# Mutations in a minibinder against a DUF2383 domain-containing protein

The target is a DUF2383 domain-containing protein from Bacteroidota, possibly represented here by a single domain. Its binding site is a largely helical surface where nonpolar side chains lie among charged ones. The binder, an 89-residue miniprotein, meets it mainly through its fourth helix. All structures and binding effects described here are computed, not measured.

Target sequence: MEDLKKTAEVLNDLIRINNDRIAGYEKAIAELPVADVDLKALFNSLIEQSERLKTELQQHISAWENKVEDETTTSGKVYRMWMDVKQTFAMDDRKAVLESCEYGEDAAQKAYREAEKEEDITTPARALIANQKTQLRASHDHIKQLRDREKVG

Starting binder sequence: GDAELDALEAEVRERARNQTGPSSEFADLIERYASKILRQAGGDPDAAIARLERLAEIVDEIPPGLLSSYDRYLLRWRAGLYILVLEHQ

This is the structural model for those sequences.
């Protein structure tokens, strides 16, 4: 009844979230020291992950909807949030970068859990959201593990 | 000071009770309050952290119809980042 309209709304919000996730990791890469090649490689793989997730969401909506979030333009809010963090730290603080990213991963997990529970979306969309949530959970857990290693040394 | 921050928190809570639909203006109000908490932390970062933790709880409790999933995601992330900034002073 309203399932297609609500489904498009929910999936478009997830596209926006993935756009901002990409922008956040791009900014993190730009601020990391040259020597942190392992983190830069990981963050690039997470950008690629979000690009694939966006494509899946866009393709799903495109089956019945003309207006799909397709812009590569991200909100300037992620940049400003990152600048607020940078004003406090030297950006060579690997632990602070990982903590910042982990907060973003937590927020994304909450958003996906909420989207999966939405009552008025189609069954195929719910299955897509659940699959993406599982992939993002693995990435979240990897970031958390790396952050936790920095606490020990 | 504290009186100004208390008034902003009260405004956020009041709008959460009286809004009838999603509003980018509501998200902007919450964002501005979070930023002001950080700017006015001064020599009392623990009090600012407590305010941000309360704000995060308020954001979690706002009904889905009053705040979009995308705005909620950004506000959650911002609150966490600001707490991190204050903890690493």
């Amino acid at each position: 009844m309203e399932d297609l309209k609500k489904t498009a709304e929910v999936l478009n919000d997830l596209i926006r979230i993935n756009n901002d996730r990409i922008a956040g990791y791009e900014k993190a890469i730009a601020e990391l020291p040259v020597a942190d090649v392992d983190l830069k490689a990981l963050f690039n793989s997470l950008i690629e992950q979000s690009e694939r997730l966006k494509t899946e969401l866009q393709q799903h909506i495109s089956a019945w909807e003309n207006k799909v979030e397709d812009e590569t333009t991200t909100s300037g809010k992620v940049y400003r949030m990152w600048m607020d963090v940078k004003q406090t730290f030297a950006m060579d603080d690997r632990k602070a970068v990982l903590e910042s990213c982990e907060y973003g991963e937590d927020a994304a997990q909450k958003a996906y859990r909420e989207a999966e529970k939405e009552e008025d979306i189609t069954t195929p969309a719910r299955a897509l959201i659940a699959n993406q949530k599982t992939q993002l959970r693995a990435s979240h857990d990897h970031i958390k593990q790396l952050r936790d290693r920095e606490k020990v040394g | 000071g504290d009186a100004e921050l208390d008034a902003l928190e009260a405004e956020v809570r009041e709008r959460a009770r009286n809004q009838t639909g999603p509003s980018s203006e509501f998200a902007d109000l919450i964002e501005r309050y979070a930023s002001k908490i950080l700017r006015q932390a001064g020599g009392d970062p623990d009090a600012a952290i407590a305010r941000l933790e309360r704000l995060a709880e308020i954001v979690d409790e706002i009904p889905p119809g009053l705040l979009s999933s995308y705005d909620r995601y950004l506000l959650r992330w911002r609150a966490g980042l600001y707490i991190l900034v204050l903890e690493h002073q």

## Round 1: Tyr70His + Arg76Gln

With Tyr70His + Arg76Gln, predicted binding is essentially unaffected. Both positions lie on helix 4. Histidine keeps tyrosine's packing on target Arg16, Ile17 and Asp20 and its hydrogen bond to Asp20, but loses Asp13 and Ser75. Gln76 gives up a salt bridge to target Glu114 while removing a positive charge near target Lys110, effects that may cancel. The starting sequence remains the best design so far.

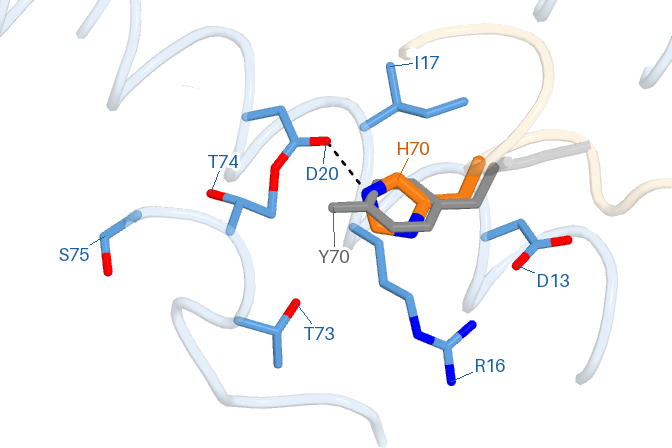
Tyr70His near target Arg16, Ile17 and Asp20, with the old side chain gray, the new one orange and target residues blue. Throughout, dashed lines are the polar contacts of just the one model drawn; some don't hold up in repeat predictions, and the text doesn't count them.

## Round 2: Ser68Arg + Tyr70Leu

Ser68Arg + Tyr70Leu seems, in the model, to hurt binding badly. The loop arginine forms salt bridges with target Glu9 and Asp13 but approaches the like-charged Arg16. Leu70 still packs, yet cannot hydrogen-bond to target Asp20 or Ser75, and the binder's salt bridges to target Lys77 disappear. Since histidine is tolerated, position 70 may need a ring that can hydrogen-bond.

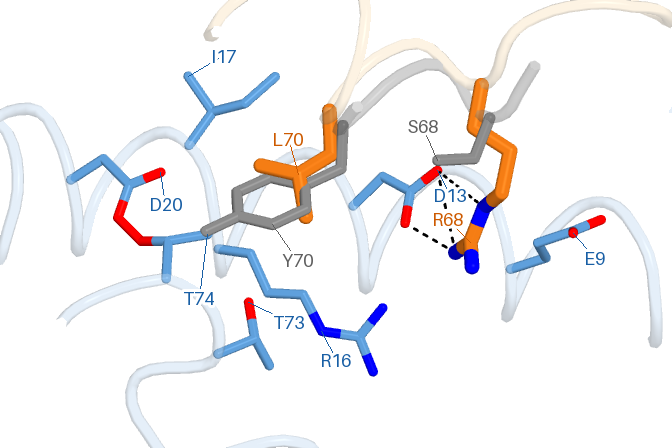
Tyr70Leu and Ser68Arg beside target Glu9, Asp13, Arg16 and Asp20.

## Round 3: Tyr73Gln + Val85Ser

With Tyr73Gln + Val85Ser, the binder is expected to hold the target far less firmly. Originally, Tyr73 rests on target Ile17, Ala107 and Ala108, and binder Val85 on target Val85 and Thr88. The variant has no reliable modelled placement, so its contacts are unknown. Smaller polar side chains plausibly suit these mostly nonpolar patches poorly.

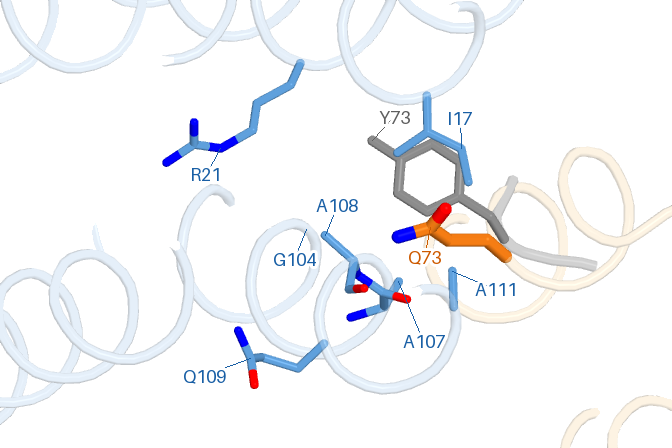
Tyr73Gln, with the variant laid onto the earlier design's pose, near target Ile17, Ala107 and Ala108.

## Round 4: Asp60Glu + Leu81Pro

When Asp60Glu + Leu81Pro is introduced, the predicted complex is much weaker. Position 60, on helix 3, only loses a glancing contact with target Lys110. Leu81 lies against target Met81, Val85 and Ser100, whereas proline packs only on Tyr103. Proline probably also distorts helix 4, consistent with binder Trp77 losing its hydrogen bond to the target's Ser100 backbone.

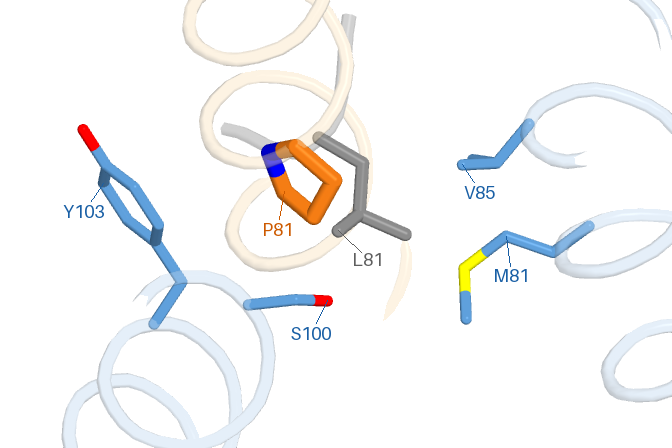
Leu81Pro among target Met81, Val85, Ser100 and Tyr103.

## Round 5: Tyr70Ala + Tyr73Leu

With Tyr70Ala + Tyr73Leu, predicted binding suffers severely. The two rings normally share target Ile17, with Tyr70 also hydrogen-bonding to target Asp20 and Ser75. Without them the binder cannot be placed with confidence. Lost aromatic packing is a likely cause, though neither mutation is tested alone.

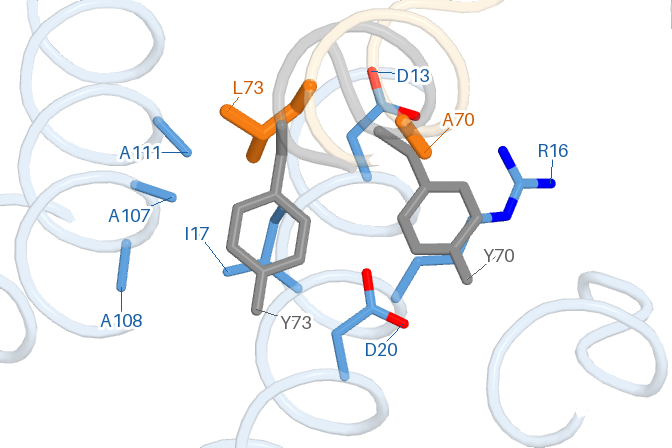
Tyr73Leu and Tyr70Ala near target Ile17, Asp20, Ala107 and Ala108.

## Round 6: Glu31Gln + Arg78Leu

Glu31Gln + Arg78Leu seems to matter little for computed binding. On helix 2, Gln31 merely brushes target Lys77, where glutamate forms a salt bridge. On helix 4, Leu78 packs against target Met81 as arginine does. Neither charge appears essential here, and the starting design is retained.

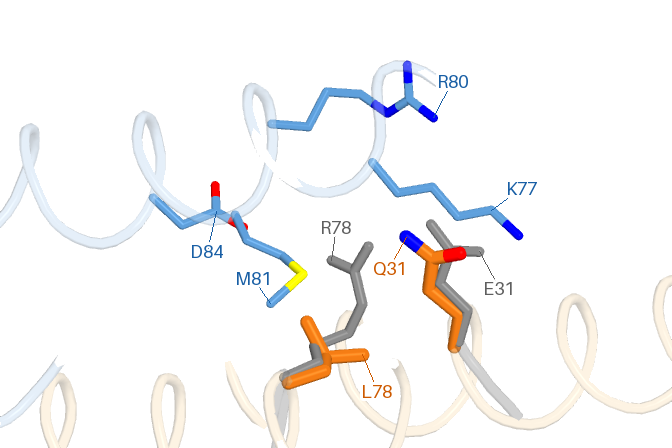
Glu31Gln and Arg78Leu near target Lys77 and Met81.

## Round 7: Leu74Arg + His88Asn

With Leu74Arg + His88Asn, the modelled binder holds the target less firmly. Arg74 packs on target Lys77 like leucine, but places a positive charge beside it, and binder Glu31 loses its salt bridge to that lysine. Late in helix 4, Asn88 loses histidine's packing on target Phe89 and only grazes Glu99. Either repulsion or lost packing could be responsible.

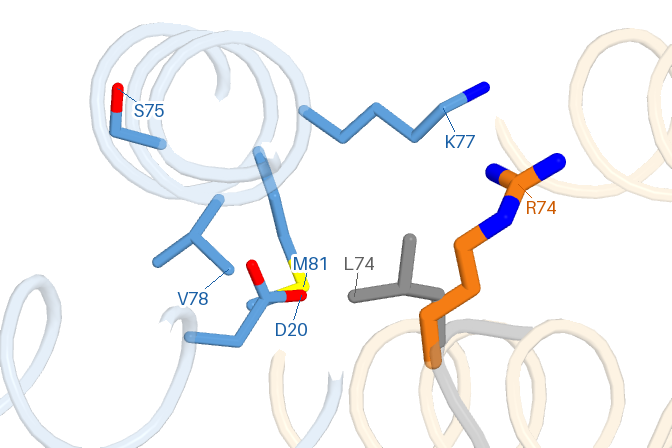
Leu74Arg beside target Lys77, Val78 and Met81.

## Round 8: Leu74Phe + Leu81Gln

When Leu74Phe + Leu81Gln is introduced, the computed complex is weaker. Phe74 extends its packing from target Lys77 to Met81. Gln81 hydrogen-bonds to target Ser100 but leaves target Val85, while binder Trp77 loses its own bond to the Ser100 backbone. The new polar contacts may not repay the cost of burying an amide in leucine's place.

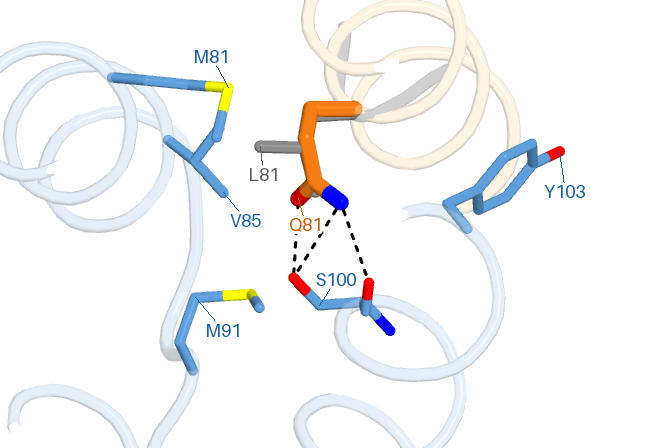
Leu81Gln near target Met81, Val85 and Ser100.

## Round 9: Pro22Arg + Leu84Val

With Pro22Arg + Leu84Val, predicted binding improves. Position 84, on helix 4, shifts from target Phe89, Glu99 and Ser100 to Ala96, Glu99 and Tyr103. Elsewhere, binder Val85 picks up target Phe89, and binder Asp71 replaces Asp28 in pairing with target Lys77. The smaller valine may let the helix settle more closely. In a loop, Arg22 replaces a proline with no stable contact and approaches the like-charged target Lys6, which explains no gain. Both mutations are carried forward in the new best design so far.

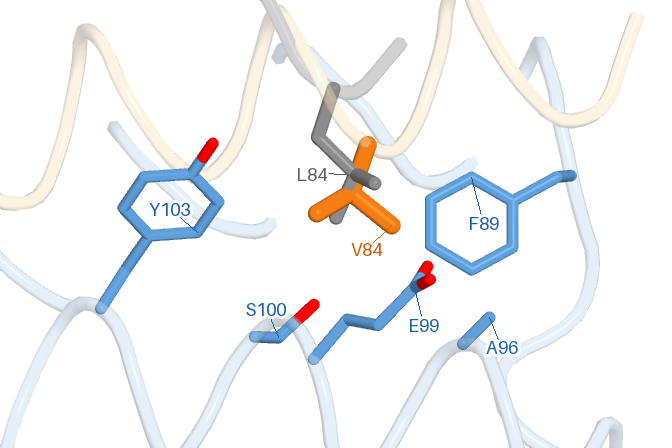
Leu84Val among target Phe89, Ala96, Glu99 and Tyr103.

## Round 10: Asp71Glu + Tyr73Ala

Asp71Glu + Tyr73Ala appears to hurt modelled binding greatly. Despite keeping its charge, the longer Glu71 loses the salt bridge to target Lys77. Ala73 retains target Ile17 but no longer reaches Ala107 or Ala108, probably leaving a gap where the ring fits.

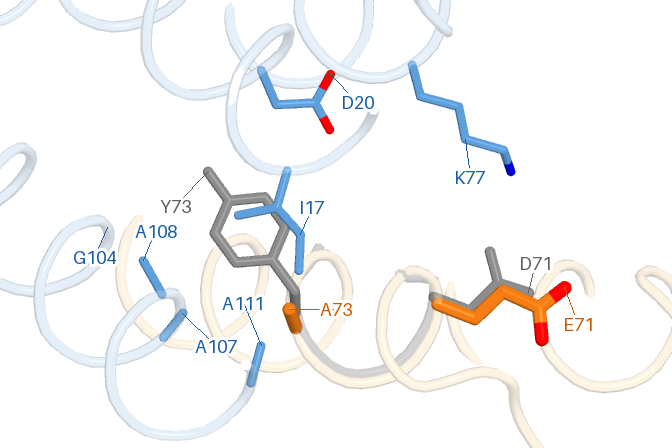
Tyr73Ala and Asp71Glu near target Ile17, Lys77, Ala107 and Ala108.

## Round 11: Arg72Tyr + Tyr82Phe

With Arg72Tyr + Tyr82Phe, the binder is predicted to hold the target much less firmly. On helix 4, Tyr72 offers target Glu114 packing in place of a salt bridge, and binder Arg76 also loses its bridge to that glutamate. Phe82 lacks the hydroxyl that bonds to target Asp84 and only skims target Val85. Both acidic residues thus lose polar partners, a plausible source of the decline.

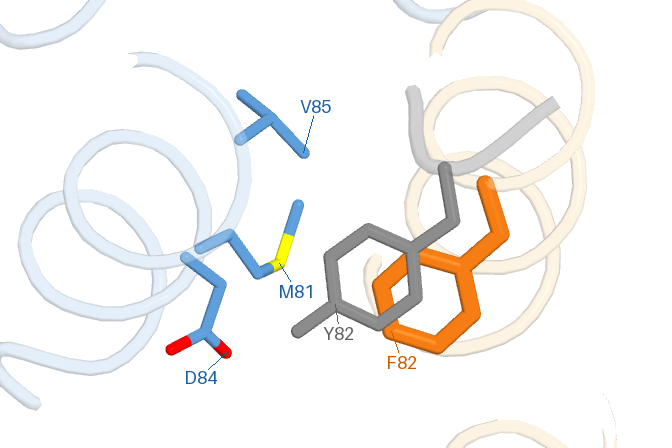
Tyr82Phe beside target Met81, Asp84 and Val85.

## Round 12: Ser69Ile + Tyr73Phe

When Ser69Ile + Tyr73Phe is introduced, the predicted complex is tighter. Ser69 packs only on target Asp13. Isoleucine adds target Val10, Ala111, Glu114 and Ala115, and its backbone hydrogen-bonds to Asp13. Phe73 preserves the packing on target Ile17, Ala107 and Ala108, so the hydroxyl seems dispensable. The broader nonpolar contact at 69 is the likelier contributor, although it is not isolated. Both mutations join the best design so far.

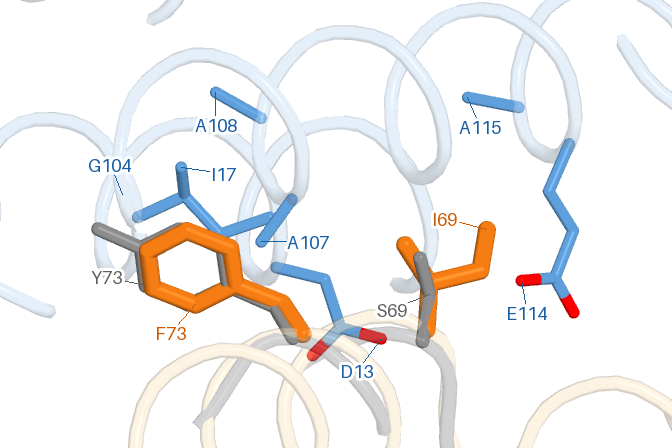
Tyr73Phe and Ser69Ile near target Asp13, Ile17, Ala107, Ala108 and Ala115.

## Round 13: Ile69Gln + Phe73Leu

With Ile69Gln + Phe73Leu, computed binding suffers heavily. Gln69 loses target Val10 and Asp13 and makes only faint contact with the rest of isoleucine's patch. Leu73 trades target Ala108 for Ala111, and the binder's neighbouring Tyr70, Leu74 and Arg76 all lose packing. This end of helix 4 probably sits less snugly.

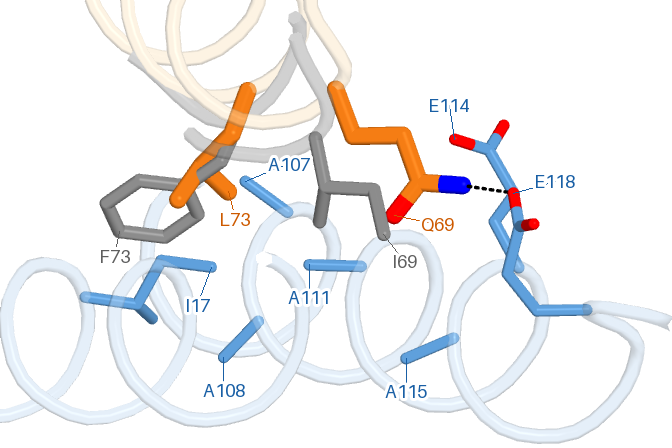
Ile69Gln and Phe73Leu near target Ile17, Ala108, Ala111 and Ala115.

## Round 14: Leu81Gly + Glu87Met

Leu81Gly + Glu87Met seems, by prediction, to hurt binding. Glycine scarcely reaches target Met81, Val85 and Ser100, all of which leucine covers, and it tends to destabilize helices. Met87 removes a negative charge near target Glu99 but makes no lasting contact. Any relief from repulsion is apparently outweighed.

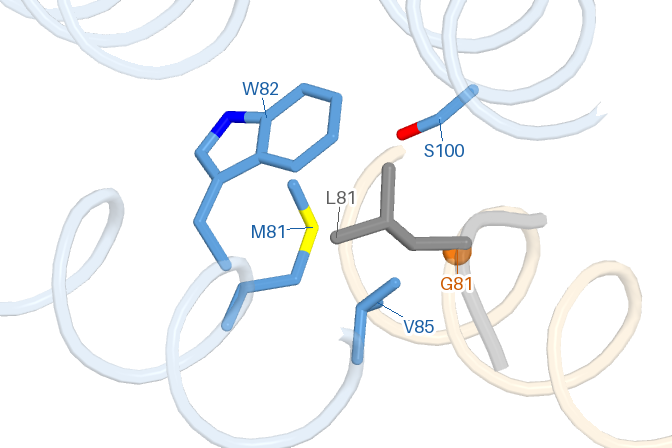
Leu81Gly facing target Met81, Val85 and Ser100.

## Round 15: Arg22Val + Asp60Val

With Arg22Val + Asp60Val, the binder is expected to hold the target far less firmly. Val22 removes the like charge near target Lys6, while Val60 abolishes the salt bridge that Asp60 now makes with target Lys110. Neither valine engages the target steadily. The lost bridge may contribute, but the contacts hardly explain so large a drop.

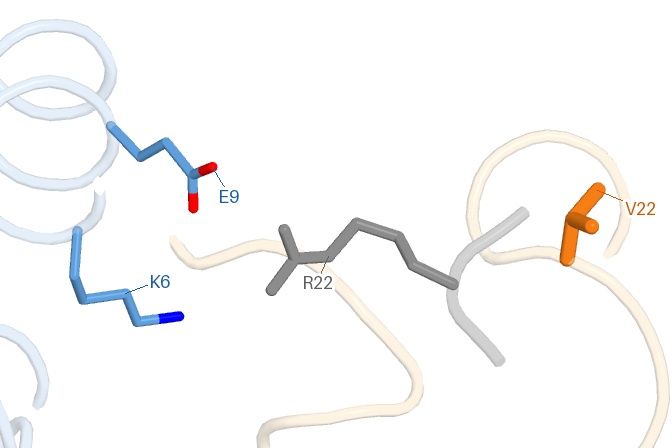
Arg22Val near target Lys6 and Glu9.

## Round 16: Phe73Ile + Glu87Gln

When Phe73Ile + Glu87Gln is introduced, the modelled complex is much weaker. Ile73 keeps target Ile17 and Ala107 but exchanges Ala108 for Lys110 and Ala111, and binder Ile69 loses target Val10. Gln87 removes the like charge near target Glu99 without gaining a contact. Position 73 seems to need a flat ring, beyond simple hydrophobicity.

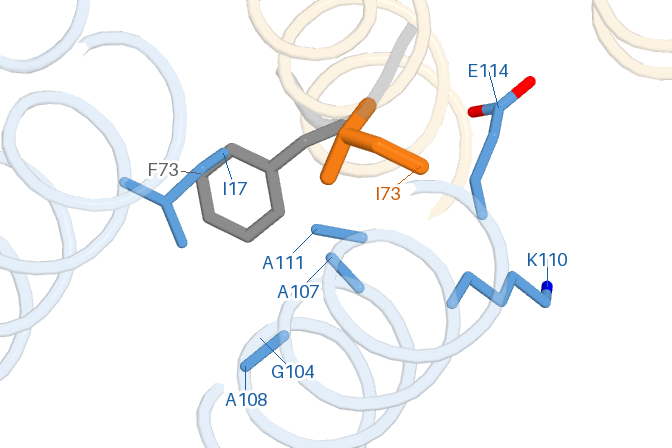
Phe73Ile among target Ile17, Ala107, Ala108 and Ala111.

## Round 17: Trp77Arg + Arg78His

With Trp77Arg + Arg78His, predicted binding suffers. Arg77 gains a salt bridge to target Asp20 but loses tryptophan's packing on target Met81 and Tyr103 and its bond to the Ser100 backbone. His78 packs on target Trp82, giving up arginine's contacts with target Lys77, Met81 and Asp84. Given the earlier tolerance of leucine at 78, the missing indole is the stronger suspect.

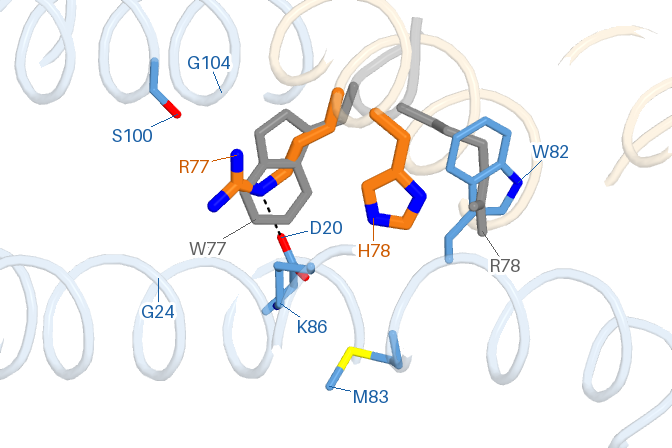
Trp77Arg and Arg78His near target Asp20, Trp82, Ser100 and Gly104.

## Round 18: Ile69Trp + Tyr82Ser

Ile69Trp + Tyr82Ser appears to hurt computed binding severely. Trp69 keeps target Val10, Asp13 and Glu114 but loses Ala111 and Ala115, perhaps being too bulky to fit against them. Ser82 abandons tyrosine's contacts with target Asp84 and Val85, and binder Ser35 also loses its hydrogen bond to Asp84. Neither mutation is kept.

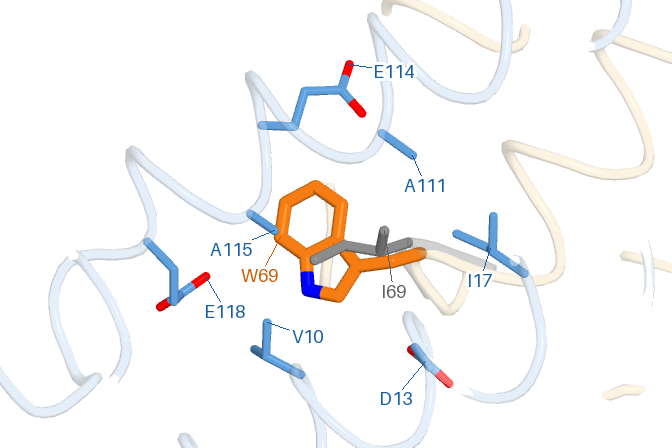
Ile69Trp near target Val10, Asp13, Ala111 and Ala115.

## The final design

The best design overall comes from round 12 and carries Pro22Arg + Ser69Ile + Tyr73Phe + Leu84Val. It is predicted to bind better than the starting design, with a confidently modelled interface.

Final binder sequence: GDAELDALEAEVRERARNQTGRSSEFADLIERYASKILRQAGGDPDAAIARLERLAEIVDEIPPGLLSIYDRFLLRWRAGLYIVVLEHQ

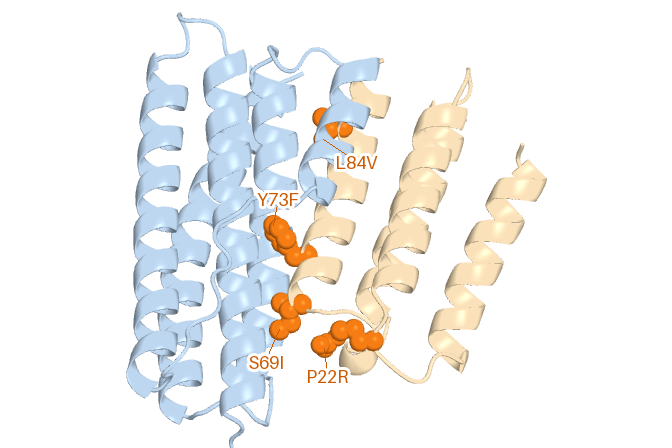
The final complex, with the target pale blue, the binder pale orange and side chains that differ from the start as orange spheres.

## What the target asks of a binder

Because every round pairs two mutations, preferences at single positions remain inferences. The predictions favor an interface carried by helix 4, with isoleucine at 69 against target Val10, Ala111 and Ala115, and a hydrogen-bonding ring at 70 beside target Asp20. The most consistent preference is for phenylalanine or tyrosine at 73, over target Ile17, Ala107 and Ala108. Further along, they favor tryptophan at 77 and leucines at 74 and 81 around target Met81, with valine at 84 against target Ala96 and Tyr103.

Polar partners complete the favored arrangement: binder Tyr82 for target Asp84, Arg72 for target Glu114, Asp71 for target Lys77 and Asp60 for target Lys110. Binder positions 31, 76 and 78 appear more tolerant, at least in the starting design.

The predictions argue against nonaromatic residues at 70 or 73, glutamine or tryptophan at 69, a positive charge at 74, loss of the tyrosine at 82, and proline, glycine or glutamine at 81. New salt bridges or hydrogen bonds do not appear to compensate for the loss of well-fitted packing.